Tuning a minibinder against morphinone reductase

The most distinctive residue of this site on bacterial morphinone reductase was a leucine near the start of a helix, a greasy knob with charged neighbours. Beyond it ran a strip of alanines bordered by arginines and acids, facing a 67-residue binder with two helices. Every structure and outcome here was a computational prediction, judged at the interface, and none was measured.

Target sequence: MPQLLEPCSLKHLRLRNRAVVAPMTRVSAEPEGAANELMRDYYASFAKGGFGMIVSEGVYTDTAYSQGYFNQPGLATDAHRDSWKPIVQAVHEAGAAFIAQLMHGGAQTQGNIHHARHVAPSAVQPSGSQLKFYGGEGPYATPAEMSEEDIQEAIAGFALAARHAREAGFDGVELHGANGYLLHEFMSAEFNQRSDQWGGTFLERLRMPLAVIAAVRAAVGEEFVVGMRLSQSMVCDGRLKWEGGEEQARQRFRILADAGLDYLHITEPDARAPAFGEGPSLAAIARGSVAIPVIGNGAIVTGEQAEALLGRGEMDLVAVGKAALANNDWPQRIQQGIELSDFDGSMFVPMATITNELAWRNANDRPALRSS

Starting binder: SDFREFFREFLKDLNLAFDKFDDKDDDFDDDDLEEFIEFFRKVRKDFRKKYSEAFDDDDFDFDLFDG

Each mutant was built on the best design so far, the incumbent, and compared with it. Residues numbered up to 67 belong to the binder, and all higher numbers to the target.

The first mutant was F7E/F21I/F36V. Binder Phe7 had rested on target Ile155 and Ala215, Phe21 had grazed Leu203, and Phe36 had covered Leu203, Leu210 and Ile255. Predicted binding was reduced, and no reliable pose emerged. A charge on a nonpolar patch and the loss of aromatic bulk were both plausible causes.

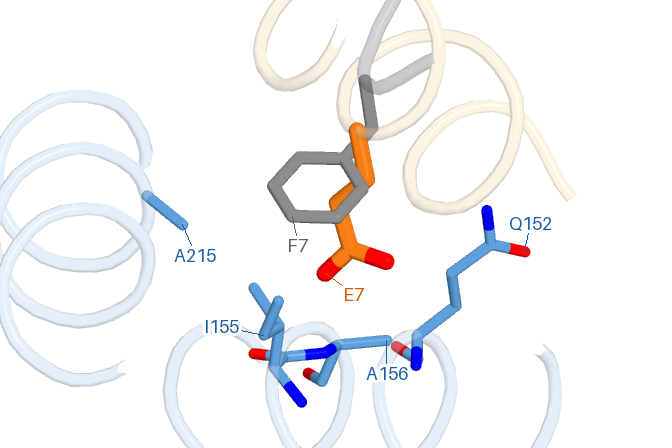
F7E beside target Gln152, Ile155, Ala156 and Ala215, with the old side chain gray, the new one orange and target residues blue. Throughout, dashed lines are the polar contacts of just the one model drawn; the text follows the consensus of the predictions, so the two can differ.

N15D/F21M/I37N altered Asn15, which hydrogen-bonded to Arg207, along with Phe21 at the edge of Leu203 and Ile37, which lay against Arg254, Ile255 and Asp258. It was inferior by the score and could not be placed confidently. Asparagine probably suited Ile255 poorly, though that substitution was not isolated.

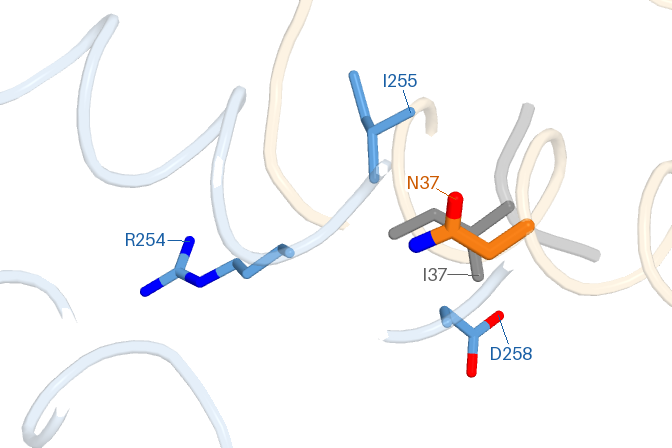
I37N with target Arg254, Ile255 and Asp258.

D26N changed a loop residue with no lasting target contact. It was predicted to be harmless, and the incumbent stayed. Asn26 found no partner either, and contacts from Asp25 to Thr201 and Phe62 to Ala219 lapsed without evident cost.

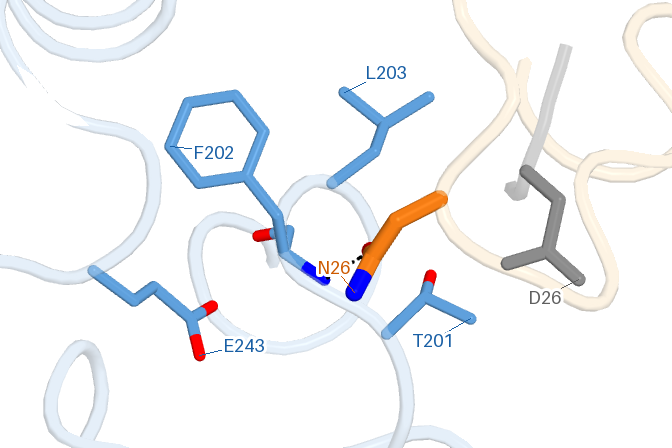
D26N with target Thr201, Phe202, Leu203 and Glu243.

E34R reversed the charge of a second-helix glutamate that paired with Arg254. This was expected to reduce affinity, and the pose became uncertain. Attraction had presumably turned into repulsion between two arginines.

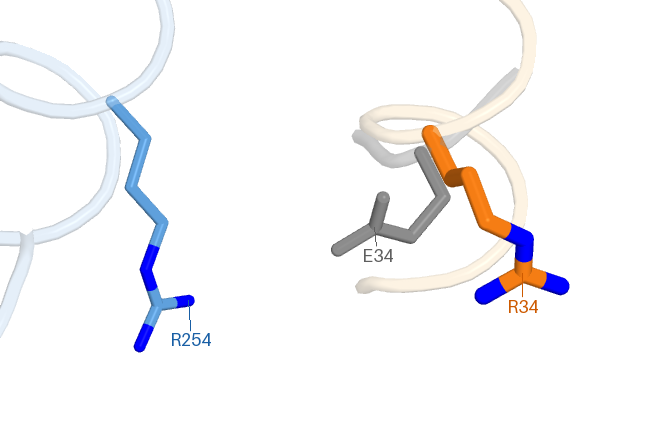
E34R with target Arg254.

In L14R/L33M/F62S, the original Leu14 touched Arg207 and Ala211, Leu33 touched Gln251 and Ile255, and Phe62 spread over Ala159, Leu160, Arg163 and Ala219. The combination was predicted to be harmful and gave no dependable complex. Placing an arginine against Arg207 was one suspect among the three changes.

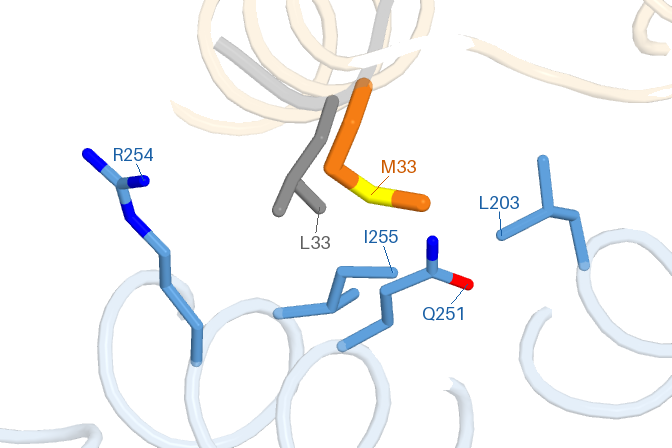
L33M with target Leu203, Gln251, Arg254 and Ile255.

F21M/F47E/F60Y replaced Phe47, which sat on Ala218, and two rings that only brushed the target, Phe21 at Leu203 and Phe60 at Arg163. Predicted binding fell, with no trustworthy placement. Glutamate may have been a poor cover for the alanine, but the other substitutions could have contributed.

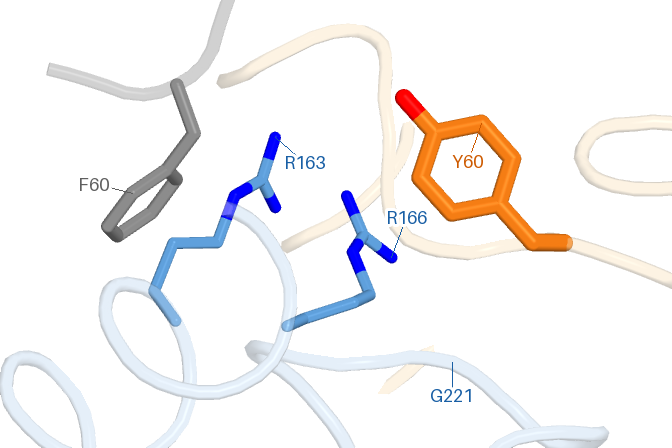
F60Y, with the variant laid onto the earlier design's pose, near target Arg163, Arg166 and Gly221.

L33D put an acid where leucine had met Gln251 and Ile255. The mutant was inferior by the score, and its docking was unresolved. A carboxylate pressed against isoleucine would give up water with little in return, which likely explained the result.

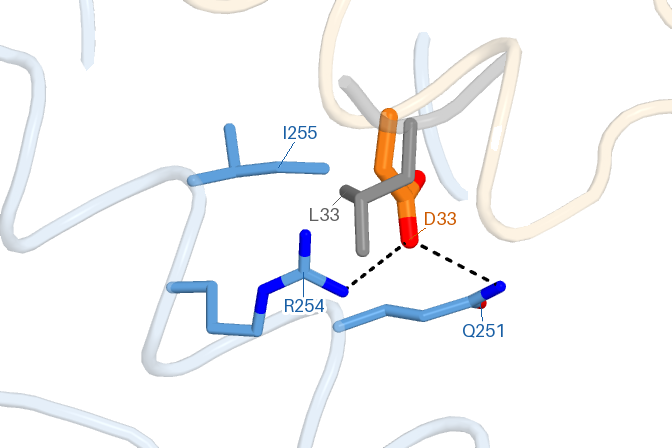
L33D with target Gln251, Arg254 and Ile255.

I37E, one helical turn along, replaced the isoleucine lying across Arg254, Ile255 and Asp258. It was predicted to be harmful, leaving no convincing pose. Although Arg254 offered a positive charge, glutamate probably lost the nonpolar fit to Ile255 and repelled Asp258.

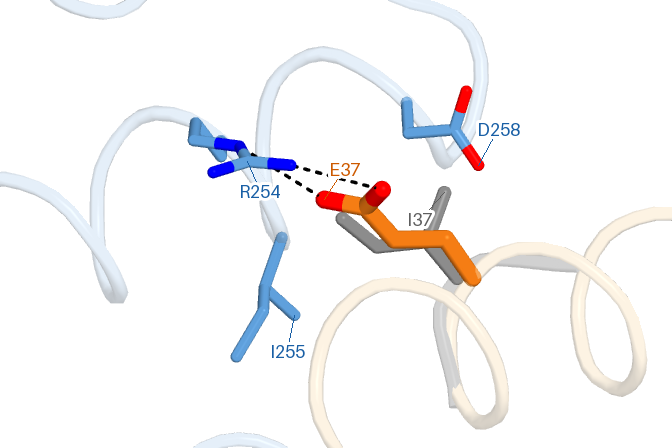
I37E with target Arg254, Ile255 and Asp258.

F10K/D30V/R48K involved Phe10 on Ala211 and Ala214, Asp30 paired with Arg250 but close to Glu247, and Arg48 hydrogen-bonded to the Ala218 backbone. The trio was expected to reduce affinity, and no firm binding mode appeared. Lysine over the alanines and removal of a salt bridge were both possible reasons.

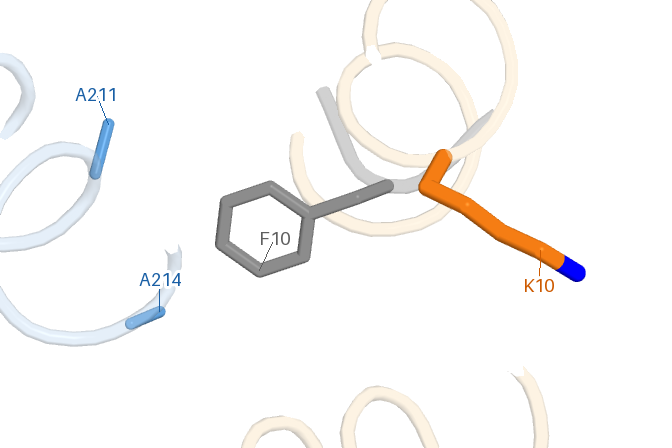
F10K, with the variant laid onto the earlier design's pose, near target Ala211 and Ala214.

L33V shortened the side chain facing Gln251 and Ile255. Predicted binding improved, and this became the incumbent. Valine kept both contacts and Phe21 settled onto Leu203, while Phe7 left Ala215, Phe28 stopped packing on Gln251, and Arg44 moved away from Arg217. Unlike aspartate, valine stayed nonpolar, and its smaller size may have let the binder reseat.

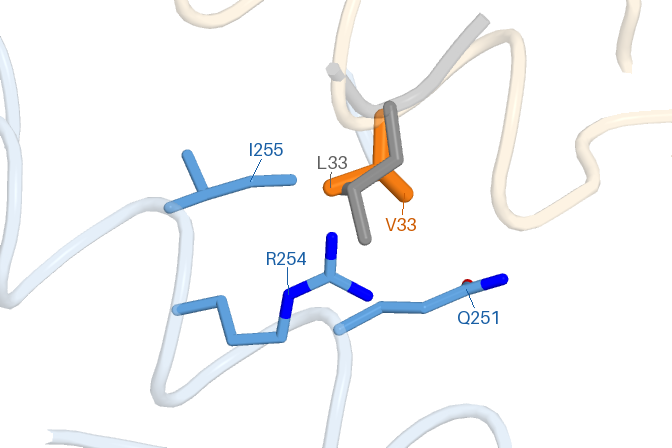
L33V with target Gln251, Arg254 and Ile255.

F3Y/I37T/R48K changed Ile37, still on Arg254, Ile255 and Asp258, and two marginal residues, Phe3 near Ala156 and Arg48 near Arg217, Ala218 and Glu222. It was inferior by the score and lacked a credible pose. This fitted a preference for a nonpolar residue at 37, though only glutamate had been tested there alone.

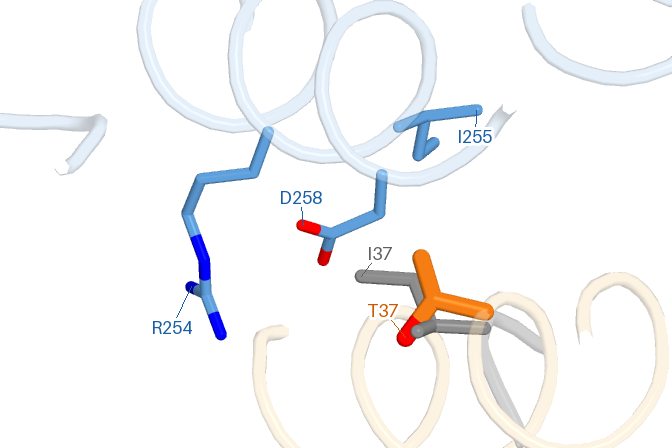
I37T with target Arg254, Ile255 and Asp258.

D22R/R48S replaced Asp22, which sat near the like-charged Glu204, and Arg48, which skimmed Arg217, Ala218 and Glu222. The pair was expected to enhance affinity greatly, and both were carried forward. Arg22 only grazed Glu204 and Ser48 remained peripheral, while Arg44 gained a salt bridge to Glu222 and packing on Ala214, lost its packing on Ala259, and neared Arg217 again. Relief of repulsion at Glu204 or Arg217 may have helped, but neither substitution could be credited separately.

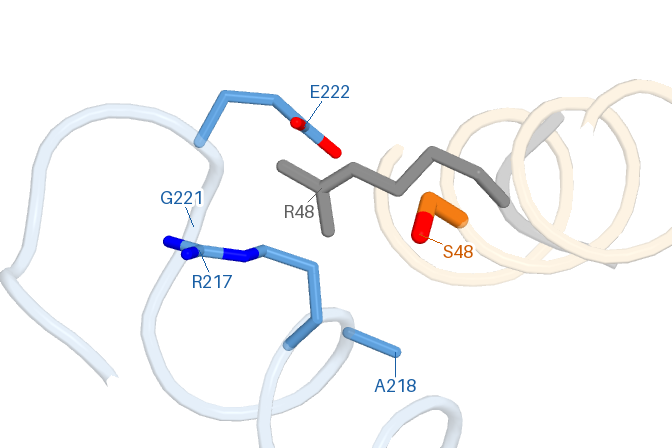
R48S with target Arg217, Ala218, Gly221 and Glu222.

F3H/E34V altered Phe3, now resting on Ala156, and Glu34, which both leaned on and paired with Arg254. Predicted binding was reduced. His3 made no stable contact, Val34 hardly reached Arg254, and Phe7 slipped off Ile155. Losing the salt bridge was a likely factor, consistent with E34R, though the first helix also lost packing.

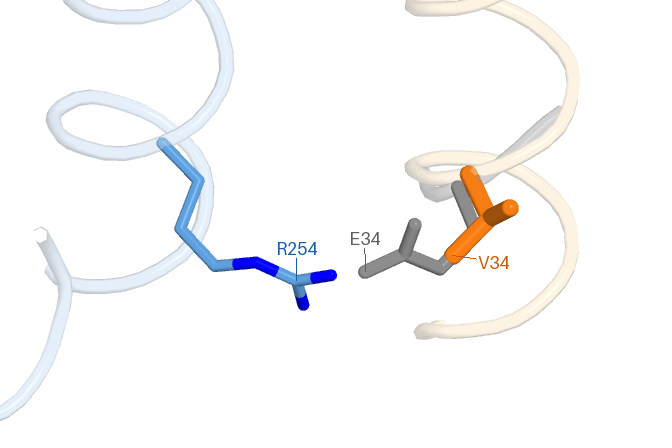
E34V with target Arg254.

D25G/D26N/F62E changed Asp25 on Thr201, the unengaged Asp26, and Phe62, then on Ala156, Ala159 and Leu160. It was predicted to be helpful and became the incumbent. Gly25 just skirted Thr201, Asn26 and Glu62 had no consistent partners, and Phe3 gained Ala159. These contacts did not readily explain the gain, but they showed that the ring at 62 was dispensable in this setting.

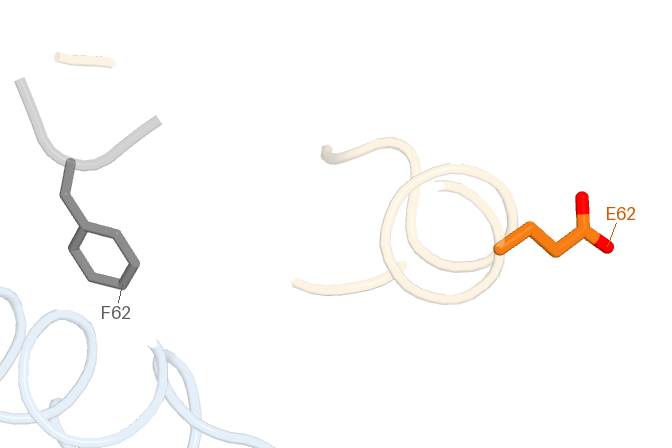
F62E, with the old binder laid onto the new pose and no target residue close enough to be drawn.

R4K/D27S/Y51I involved Arg4, loosely beside Glu149, Gln152, Glu153 and Ala156, Asp27, which had no regular partner, and Tyr51 on Ala218 and Ala219. Predicted binding was essentially unchanged, so none was kept. Lys4 and Ser27 made no steady contacts, and Ile51 reached only Ala218. Arg22 paired with Glu204 but approached Arg207, while Phe3 lost Ala156 and Phe7 lost Ala211, so gains and losses may have cancelled.

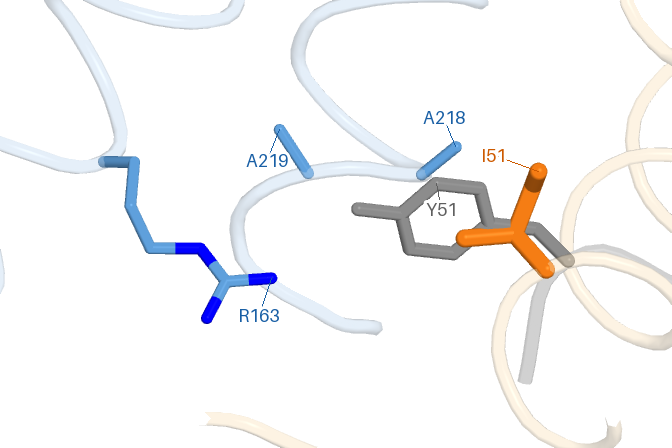
Y51I with target Arg163, Ala218 and Ala219.

N15D, now on its own, replaced the asparagine hydrogen-bonded to Arg207. It was predicted to be harmless, and the incumbent stood. Asp15 formed a salt bridge with Arg207, Arg22 again paired with Glu204 while nearing Arg207, and Phe3 left Ala159. An exposed ion pair was perhaps worth no more than the hydrogen bond it replaced.

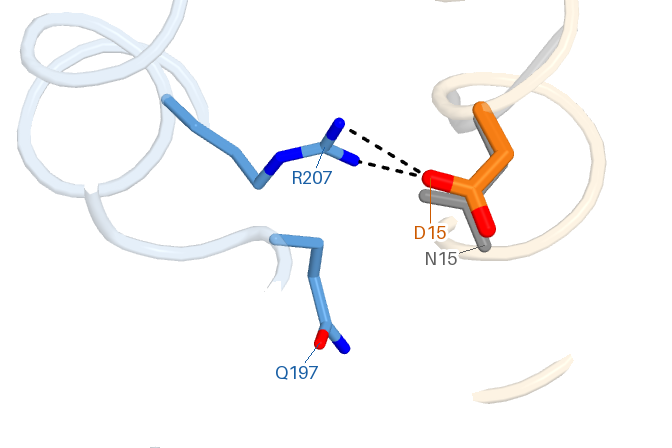
N15D with target Gln197 and Arg207.

R4K/F28L/S52A changed the loosely placed Arg4, the non-contacting Ser52, and Phe28, which lay on Leu203 and bonded to Gln251 through its backbone. It was superior by the score and was adopted. Lys4 paired with Glu149, Ala52 stayed unengaged, and Leu28 added Phe202 to the old contacts. Gly25 and Asn26 gained hydrogen bonds to the backbones of Leu203 and Phe202, respectively, while Asp30 moved away from Glu247 and Val33 left Ile255. The smaller leucine may have let the loop draw closer, although its effect was not isolated.

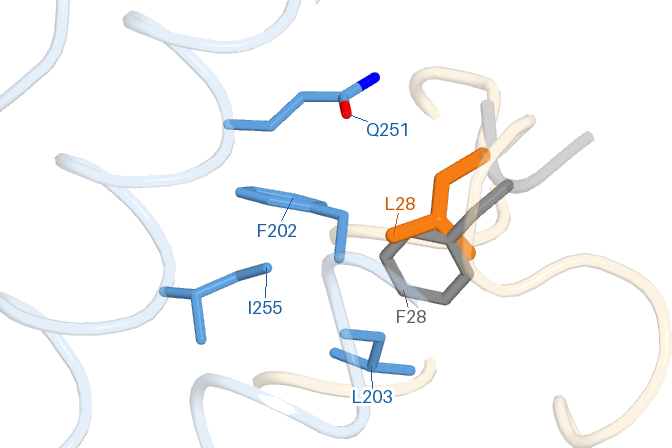
F28L with target Phe202, Leu203, Gln251 and Ile255.

That mutant was the best overall, with a confidently modelled interface and predicted binding far better than the start. It carried R4K/D22R/D25G/D26N/F28L/L33V/R48S/S52A/F62E.

Final binder: SDFKEFFREFLKDLNLAFDKFRDKGNDLDDDDVEEFIEFFRKVRKDFSKKYAEAFDDDDFDEDLFDG

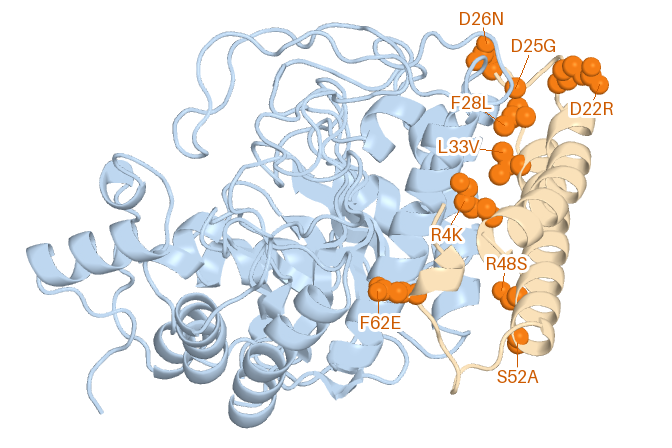
The whole final complex, with the target pale blue, the binder pale orange and side chains that differ from the start as orange spheres.

The predictions favored broad nonpolar coverage of this target. Binder Phe18, Phe21, Leu28 and Phe36 surrounded target Leu203, while Phe36, Ile37 and Phe40 covered Leu210, Ile255 and Ala259. Aromatic rings at 3, 7, 10, 47, 51 and 65 lay over the alanine-rich surface, although most of these were never varied alone. A small nonpolar residue suited position 33, and the loop at 25 to 28 supplied hydrogen bonds.

Around the rim, the models favored complementary charges: Glu34 and Asp30 at Arg254, Arg41 at Asp258, Arg44 at Glu222, Lys4 at Glu149 and Asp57 at Arg163 and Arg166. Either asparagine or aspartate at 15 served Arg207. They most clearly disfavored acids at 33 and 37 and an arginine at 34, and gave more tentative warnings against charges on the alanine strip and an acid at 22 beside Glu204.